Minibinder variants against a Cellulomonas STAS domain-containing protein

The binder covers a largely hydrophobic patch of beta strands, bordered by helices and loops, on a STAS domain-containing protein from Cellulomonas. All structures and rankings here come from computational prediction, and none from experiment.

Target sequence: MTSTDEQTTDPTTRRTTSRSAGPTTWETTWLTANVRPAGSFGREDVGRLRALLDALSASASLVVLDLQAASLRSGRAAEVIDVAAAELERRGGCLLCVNADDEARRRLGGCRHAVVVAAGEPLPVG

Starting binder sequence: SSQMYLRLLQKLIEHIRNIKTSSRAIQQNQVQILRHYAADYILDPAILAEGRRQLDELEAEVN

The two are predicted to dock like this:
Amino acid sequence: MTSTDEQTTDPTTRRTTSRSAGPTTWETTWLTANVRPAGSFGREDVGRLRALLDALSASASLVVLDLQAASLRSGRAAEVIDVAAAELERRGGCLLCVNADDEARRRLGGCRHAVVVAAGEPLPVG
Amino acid sequence: SSQMYLRLLQKLIEHIRNIKTSSRAIQQNQVQILRHYAADYILDPAILAEGRRQLDELEAEVN
């Protein structure tokens, strides 16, 4: 049995940190996180959704939330997504929602910060 | 596919243009984030070149 492990479990080193400051911060924040949550997200699931988005935004500057396998059953879920998007924008990041079905797009329609793209529909360009 | 990622890039560019409260430094950082996204996800060179052209236009607007 190899317990390779690790000594790396040391929780006292959670500094938030960017070792680089100033004009080099983009080098440490150019990570894209793609996530495809599965299942139904109603009022009872808002805490889990918020925790997921918080974890992703701690390590990434662009979050792509793929809603292909998800159902947004509450306006609270859409509100949590938009709050996370606003927090990403404050540090120069973005949150993009892709593959949302018609109902999810309707619930996300009030979002001011999350960028929502309809799955599979051509853009009406004029 | 590369065309799908260009469409997503275009949506993000439009979003940045519409955010009125972001500082210039934030917008410049967002442009650089989108350059990395384009380079990572748009594999077709002609489509990537078009994405970069649109990012160059956005960068001129936020500089």
């Amino acid at each position: 049995m190899t317990s390779t492990d690790e000594q790396t479990t040391d929780p006292t080193t959670r500094r938030t940190t960017s070792r680089s400051a100033g004009p080099t911060t983009w080098e440490t924040t150019w990570l894209t996180a793609n996530v495809r949550p599965a299942g139904s997200f109603g009022r009872e699931d808002v805490g889990r959704l918020r925790a997921l988005l918080d974890a992703l935004s701690a390590s990434a500057s662009l979050v792509v939330l793929d809603l292909q396998a998800a159902s947004l059953r509450s306006g609270r879920a859409a509100e949590v997504i938009d709050v996370a998007a606003a927090e990403l924008e404050r540090r120069g990041g973005c949150l993009l929602c892709v593959n949302a079905d018609d109902e999810a797009r309707r619930r996300l329609g009030g979002c001011r910060h999350a960028v929502v793209v309809a799955a599979g529909e051509p853009l009406p360009v004029g | 596919s590369s065309q799908m990622y260009l469409r997503l890039l275009q949506k993000l560019i439009e979003h940045i243009r519409n955010i009125k409260t972001s500082s210039r430094a934030i917008q410049q950082n967002q442009v650089q984030i989108l350059r990395h996204y384009a380079a990572d996800y748009i594999l077709d060179p002609a489509i990537l070149a078009e994405g970069r052209r649109q990012l160059d236009e956005l960068e001129a607007e936020v500089n």

The 63-residue binder meets this surface mainly through its first two helices. Each candidate is made from the best design so far, called the parent, and is ranked against it.

Leu12Ile+Leu34Phe ranks worse than the starting design. The binder's Leu12, in the first helix, rests against target Cys94, Leu96 and Val115, while its Leu34, in the second, has no consistent contact. The candidate cannot be placed reliably on the target. Isoleucine branches closer to the backbone and may fit the strands less well, but either swap could be responsible.

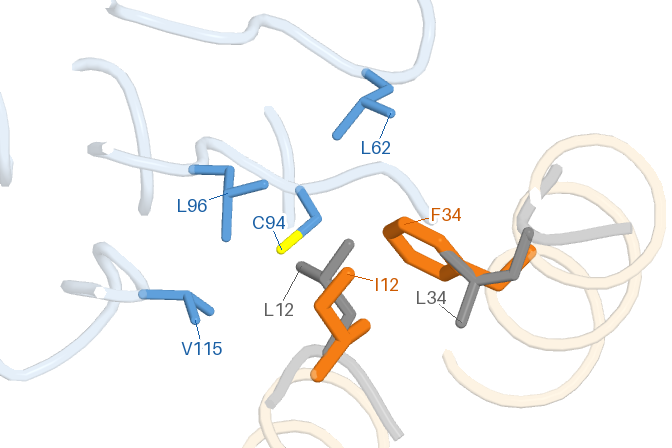
Leu12Ile+Leu34Phe, with old side chains in gray, new ones in orange, and target Leu62, Cys94, Leu96 and Val115 in blue. Here and below, any dashes link polar atoms that lie close in one sampled model; only those that persist from model to model count as bonds in the text.

With Ile33Arg+Tyr41Leu, the candidate ranks far worse. In the parent's second helix, Ile33 lies against target Trp30 and Ser61, and Tyr41 touches target Thr32 and hydrogen-bonds to Asn34. No dependable complex is predicted after the swaps. A charge in a nonpolar position and the loss of the tyrosine's ring and hydroxyl are both plausible costs.

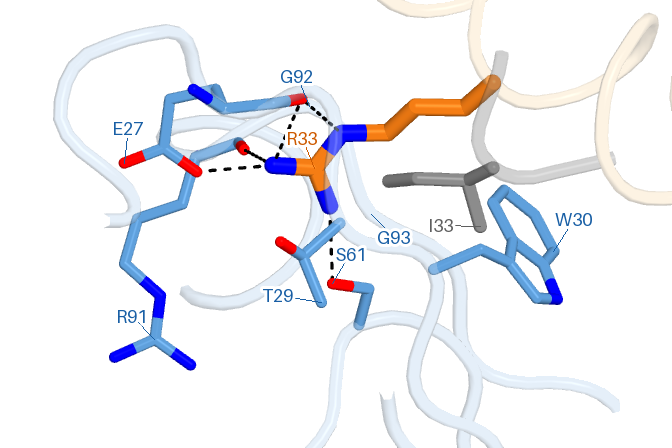
Ile33Arg among target residues including Thr29, Trp30, Ser61 and Gly92.

Asn29Thr+His36Met ranks worse. Both positions in the binder's second helix lie near target Trp30, which His36 leans on and Asn29 only grazes. The candidate's position on the target is uncertain. Methionine may be a poor substitute for a flat ring beside tryptophan, though the threonine could also matter.

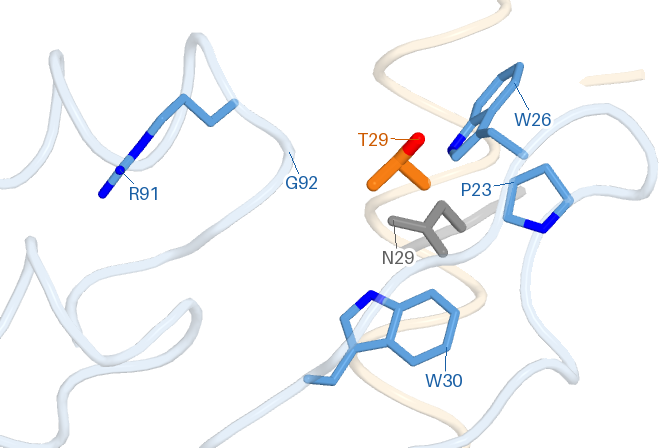
Asn29Thr with target Pro23, Trp26, Trp30, Arg91 and Gly92.

The first-helix pair Arg7Leu+His15Lys ranks worse. Binder Arg7 starts out hydrogen-bonded to the backbone of target Glu121. Binder His15 bonds to target Glu89 and the His113 backbone, and sits against His113 and Val115. Lysine lacks histidine's compact ring, which may matter, but there is no reliable model of the new complex to check.

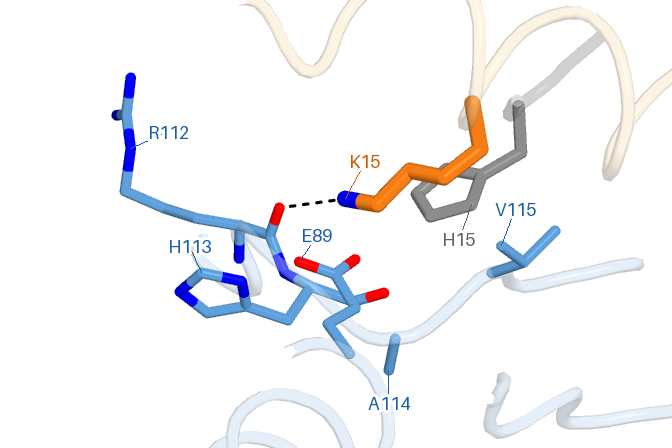
His15Lys beside target Glu89, Arg112, His113, Ala114 and Val115.

Leu12Asp+Ile33Trp gives a candidate that ranks far worse, with no clear placement on the target. Aspartate brings a charge to where binder Leu12 meets target Cys94, Leu96 and Val115, and burying it would probably be costly. Tryptophan may also be too large for the space that binder Ile33 fills beside target Trp30 and Ser61.

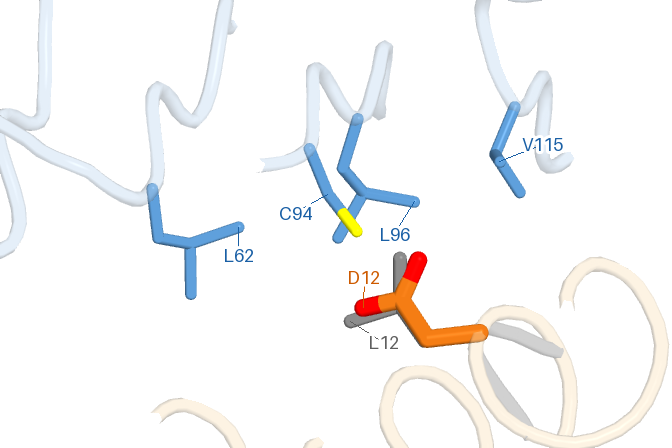
Leu12Asp, laid onto the parent's pose, with target Leu62, Cys94, Leu96 and Val115.

His15Phe+Asn29Val ranks far worse, and its contacts cannot be assigned with confidence. Phenylalanine keeps a ring at binder position 15 but cannot make histidine's hydrogen bonds to target Glu89 and His113. Valine removes the binder's polar amide near target Trp30 and Gly92. Either loss could contribute.

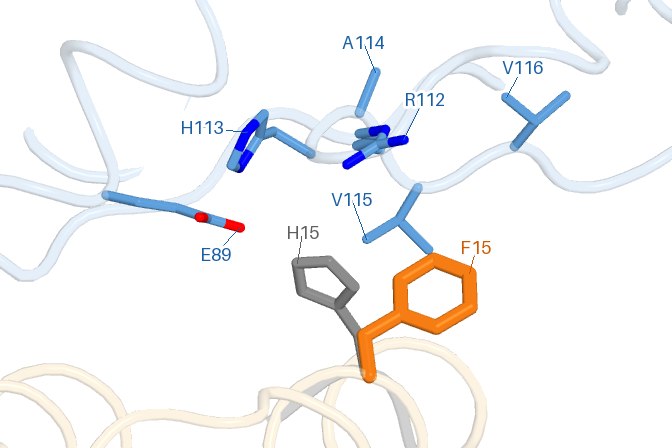
His15Phe, laid onto the parent's pose, with target residues including Glu89, His113 and Val115.

The single swap Leu8Tyr ranks far better. In the binder's first helix, tyrosine covers the same target residues as leucine: Leu96, Val98 and Val117. Its broad ring probably fills this hydrophobic surface more fully. Contacts also appear elsewhere: binder Arg7 lies against target Glu121, binder Leu12 reaches target Leu62, and binder Asn29 hydrogen-bonds to the backbone of target Gly92. This candidate becomes the parent.

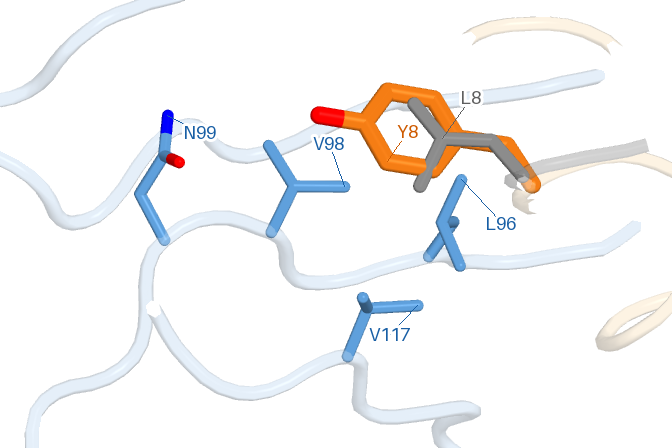
Leu8Tyr with target Leu96, Val98, Asn99 and Val117.

Ser1Val+Leu12Phe ranks far worse than the new parent and yields no trustworthy complex. Ser1, at the binder's tip, has no lasting contact, whereas Leu12 nestles among target Leu62, Cys94, Leu96 and Val115. Crowding by phenylalanine is the likelier cause, although the swaps are not tested separately.

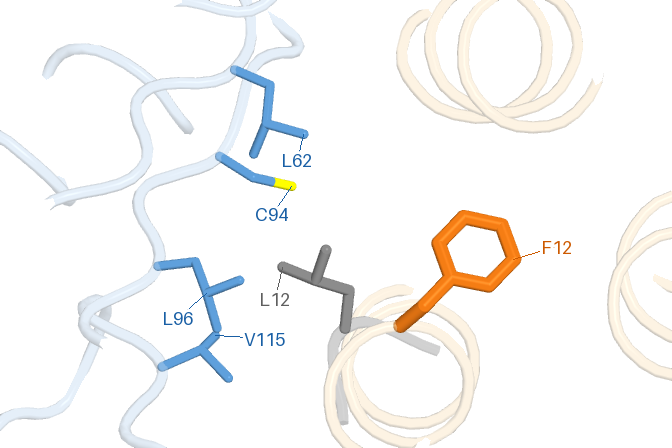
Leu12Phe, laid onto the parent's pose, with target Leu62, Cys94, Leu96 and Val115.

Arg7Ile leaves the ranking about the same, and is not kept. From the binder's first helix, arginine rests on target Glu121 and Leu123, while isoleucine rests on Leu123 and Pro124. This target loop seems to accept either a charged or a nonpolar neighbor.

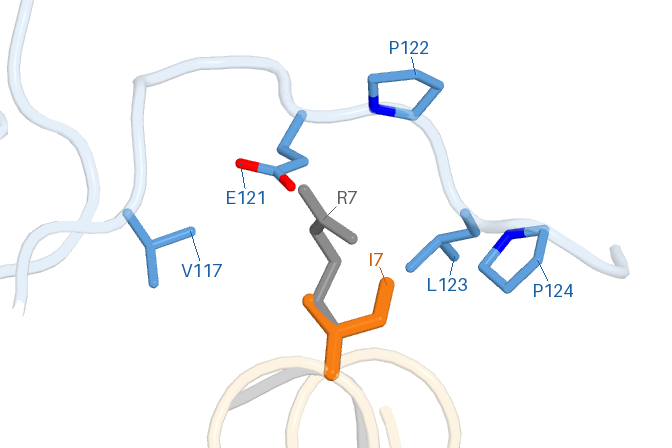
Arg7Ile with target Val117, Glu121, Pro122, Leu123 and Pro124.

Ile19Asn+Tyr37Phe ranks better, and both swaps carry forward. In the loop after the binder's first helix, Ile19 merely touches target Glu89, while asparagine hydrogen-bonds to it. In the second helix, Phe37 keeps the tyrosine's contact with target Leu62. An amide suits a carboxylate and a plain ring suits a leucine, so either swap may supply the gain.

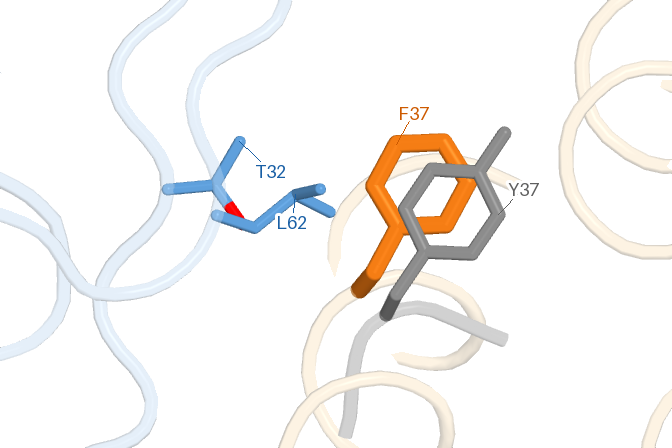
Tyr37Phe with target Thr32 and Leu62.

The candidate with Lys11Ala+Ile33Val ranks better and becomes the parent. Lys11, in the binder's first helix, lies on target Val117 and forms a salt bridge with Glu121; alanine only brushes Val115 and Val117. Binder Ile33 touches just target Ser61 in the outgoing parent, while valine meets Trp30, Ser61 and Leu62. Binder Asn29 also settles against target Gly92, and binder Gln10 loses contact with target Pro124. The smaller side chains may let the second helix sit closer, though neither can be credited alone.

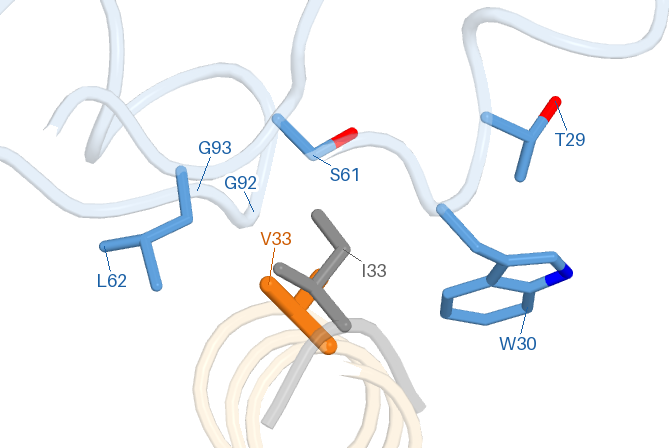
Ile33Val among target residues including Trp30, Ser61 and Leu62.

His15Leu+Phe37Met ranks far worse. At binder position 15, leucine keeps target Val115 but loses His113. At binder position 37, methionine keeps target Leu62 but loses Thr32. Each ring spans a polar and a nonpolar neighbor, a reach that the aliphatic replacements appear unable to match.

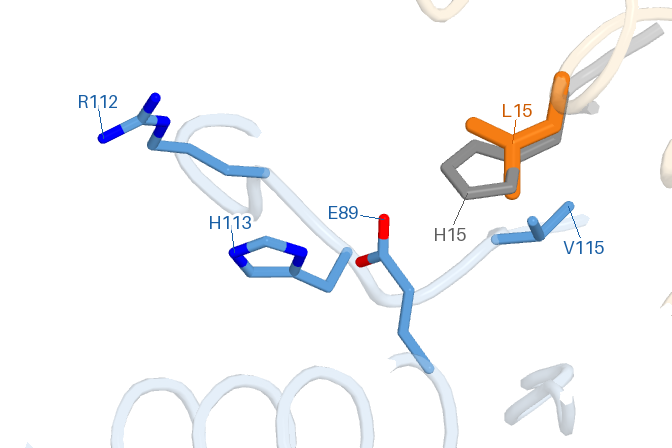
His15Leu with target Glu89, Arg112, His113 and Val115.

In the second helix, Ile26Thr+Gln30Met ranks worse. Binder Ile26 leans on target Arg90, whereas threonine only skims Glu89 and Gly92. Binder Gln30 lies along target Gly92, Gly93 and Cys94 and hydrogen-bonds to the Gly93 backbone. Methionine touches Glu89, Gly92 and Cys94 but lacks that bond. Both the missing bond and the reduced packing could count.

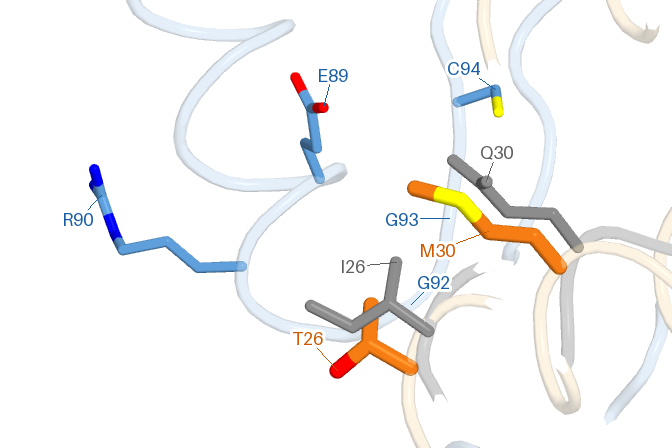
Ile26Thr+Gln30Met with target Glu89, Arg90, Gly92, Gly93 and Cys94.

Gln30Val+Gln54Val ranks far worse, with no settled position on the target. Binder Gln54, in the third helix, makes no regular contact. Suspicion therefore falls on position 30, where a short, nonpolar valine cannot bond to the backbone of target Gly93, although valine could also destabilize either helix.

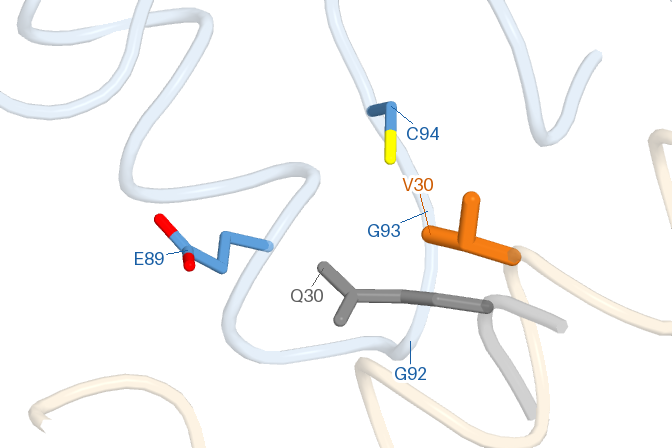
Gln30Val, laid onto the parent's pose, with target Glu89, Gly92, Gly93 and Cys94.

Ser22Ala ranks about level with the parent, which stays. The binder's loop serine hydrogen-bonds to target Glu89, and alanine hardly reaches it. Binder Ile26 gains a contact with Glu89, which may offset the loss.

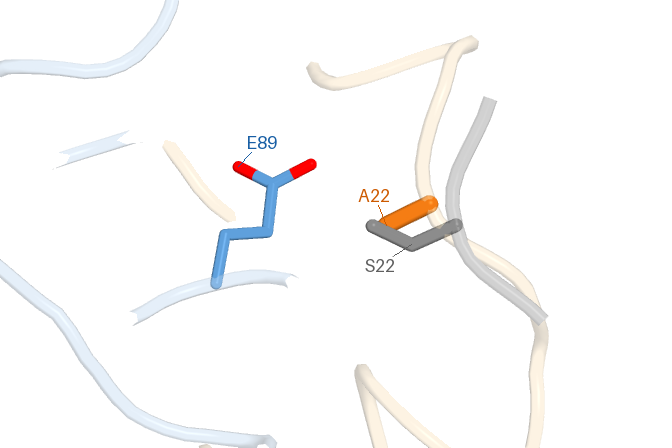
Ser22Ala beside target Glu89.

With Asn19Ser the ranking is essentially unchanged, and the swap is not kept. The binder's loop asparagine hydrogen-bonds to target Glu89, while the shorter serine makes no persistent contact. That bond appears dispensable, so it is unlikely by itself to explain the earlier gain from Ile19Asn+Tyr37Phe.

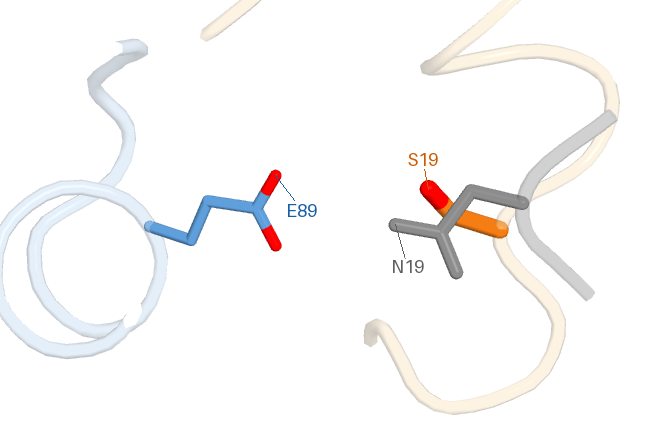
Asn19Ser beside target Glu89.

The best design of the series carries Leu8Tyr+Lys11Ala+Ile19Asn+Ile33Val+Tyr37Phe. It ranks far better than the start, and its interface is predicted with confidence.

Final binder sequence: SSQMYLRYLQALIEHIRNNKTSSRAIQQNQVQVLRHFAADYILDPAILAEGRRQLDELEAEVN

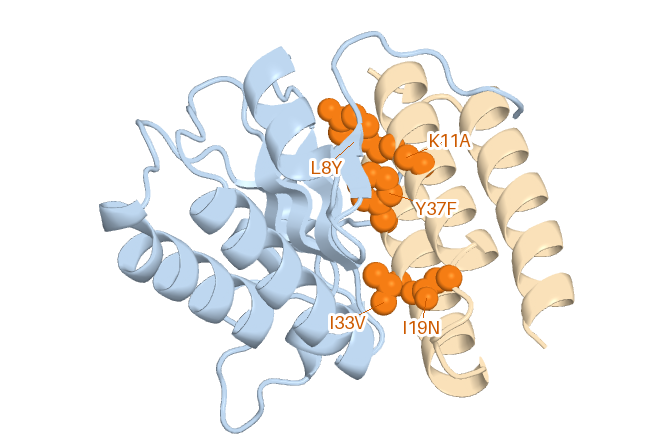
The whole final complex, with the target in pale blue, the binder in pale orange, and side chains that differ from the start as orange spheres.

The predictions favor a binder whose first helix covers the target's hydrophobic strands with closely fitted side chains. Tyrosine at position 8, over target Leu96 and Val98, has the clearest support. Leucine is favored at 12, among target Leu62, Cys94, Leu96 and Val115, and histidine at 15, against target His113 and Val115.

In the second helix, the favored design has amides at 29 and 30 to bond with the backbone of target Gly92 and Gly93, a small nonpolar residue at 33, and rings at 36, 37 and 41 over target Trp30, Leu62 and Thr32. Binder positions 7, 19 and 22 each tolerate the single swap tested there. The predictions disfavor charge or extra bulk at 12 and 33, replacing His15, and losing the glutamine at 30, though all of these cautions rest on paired swaps.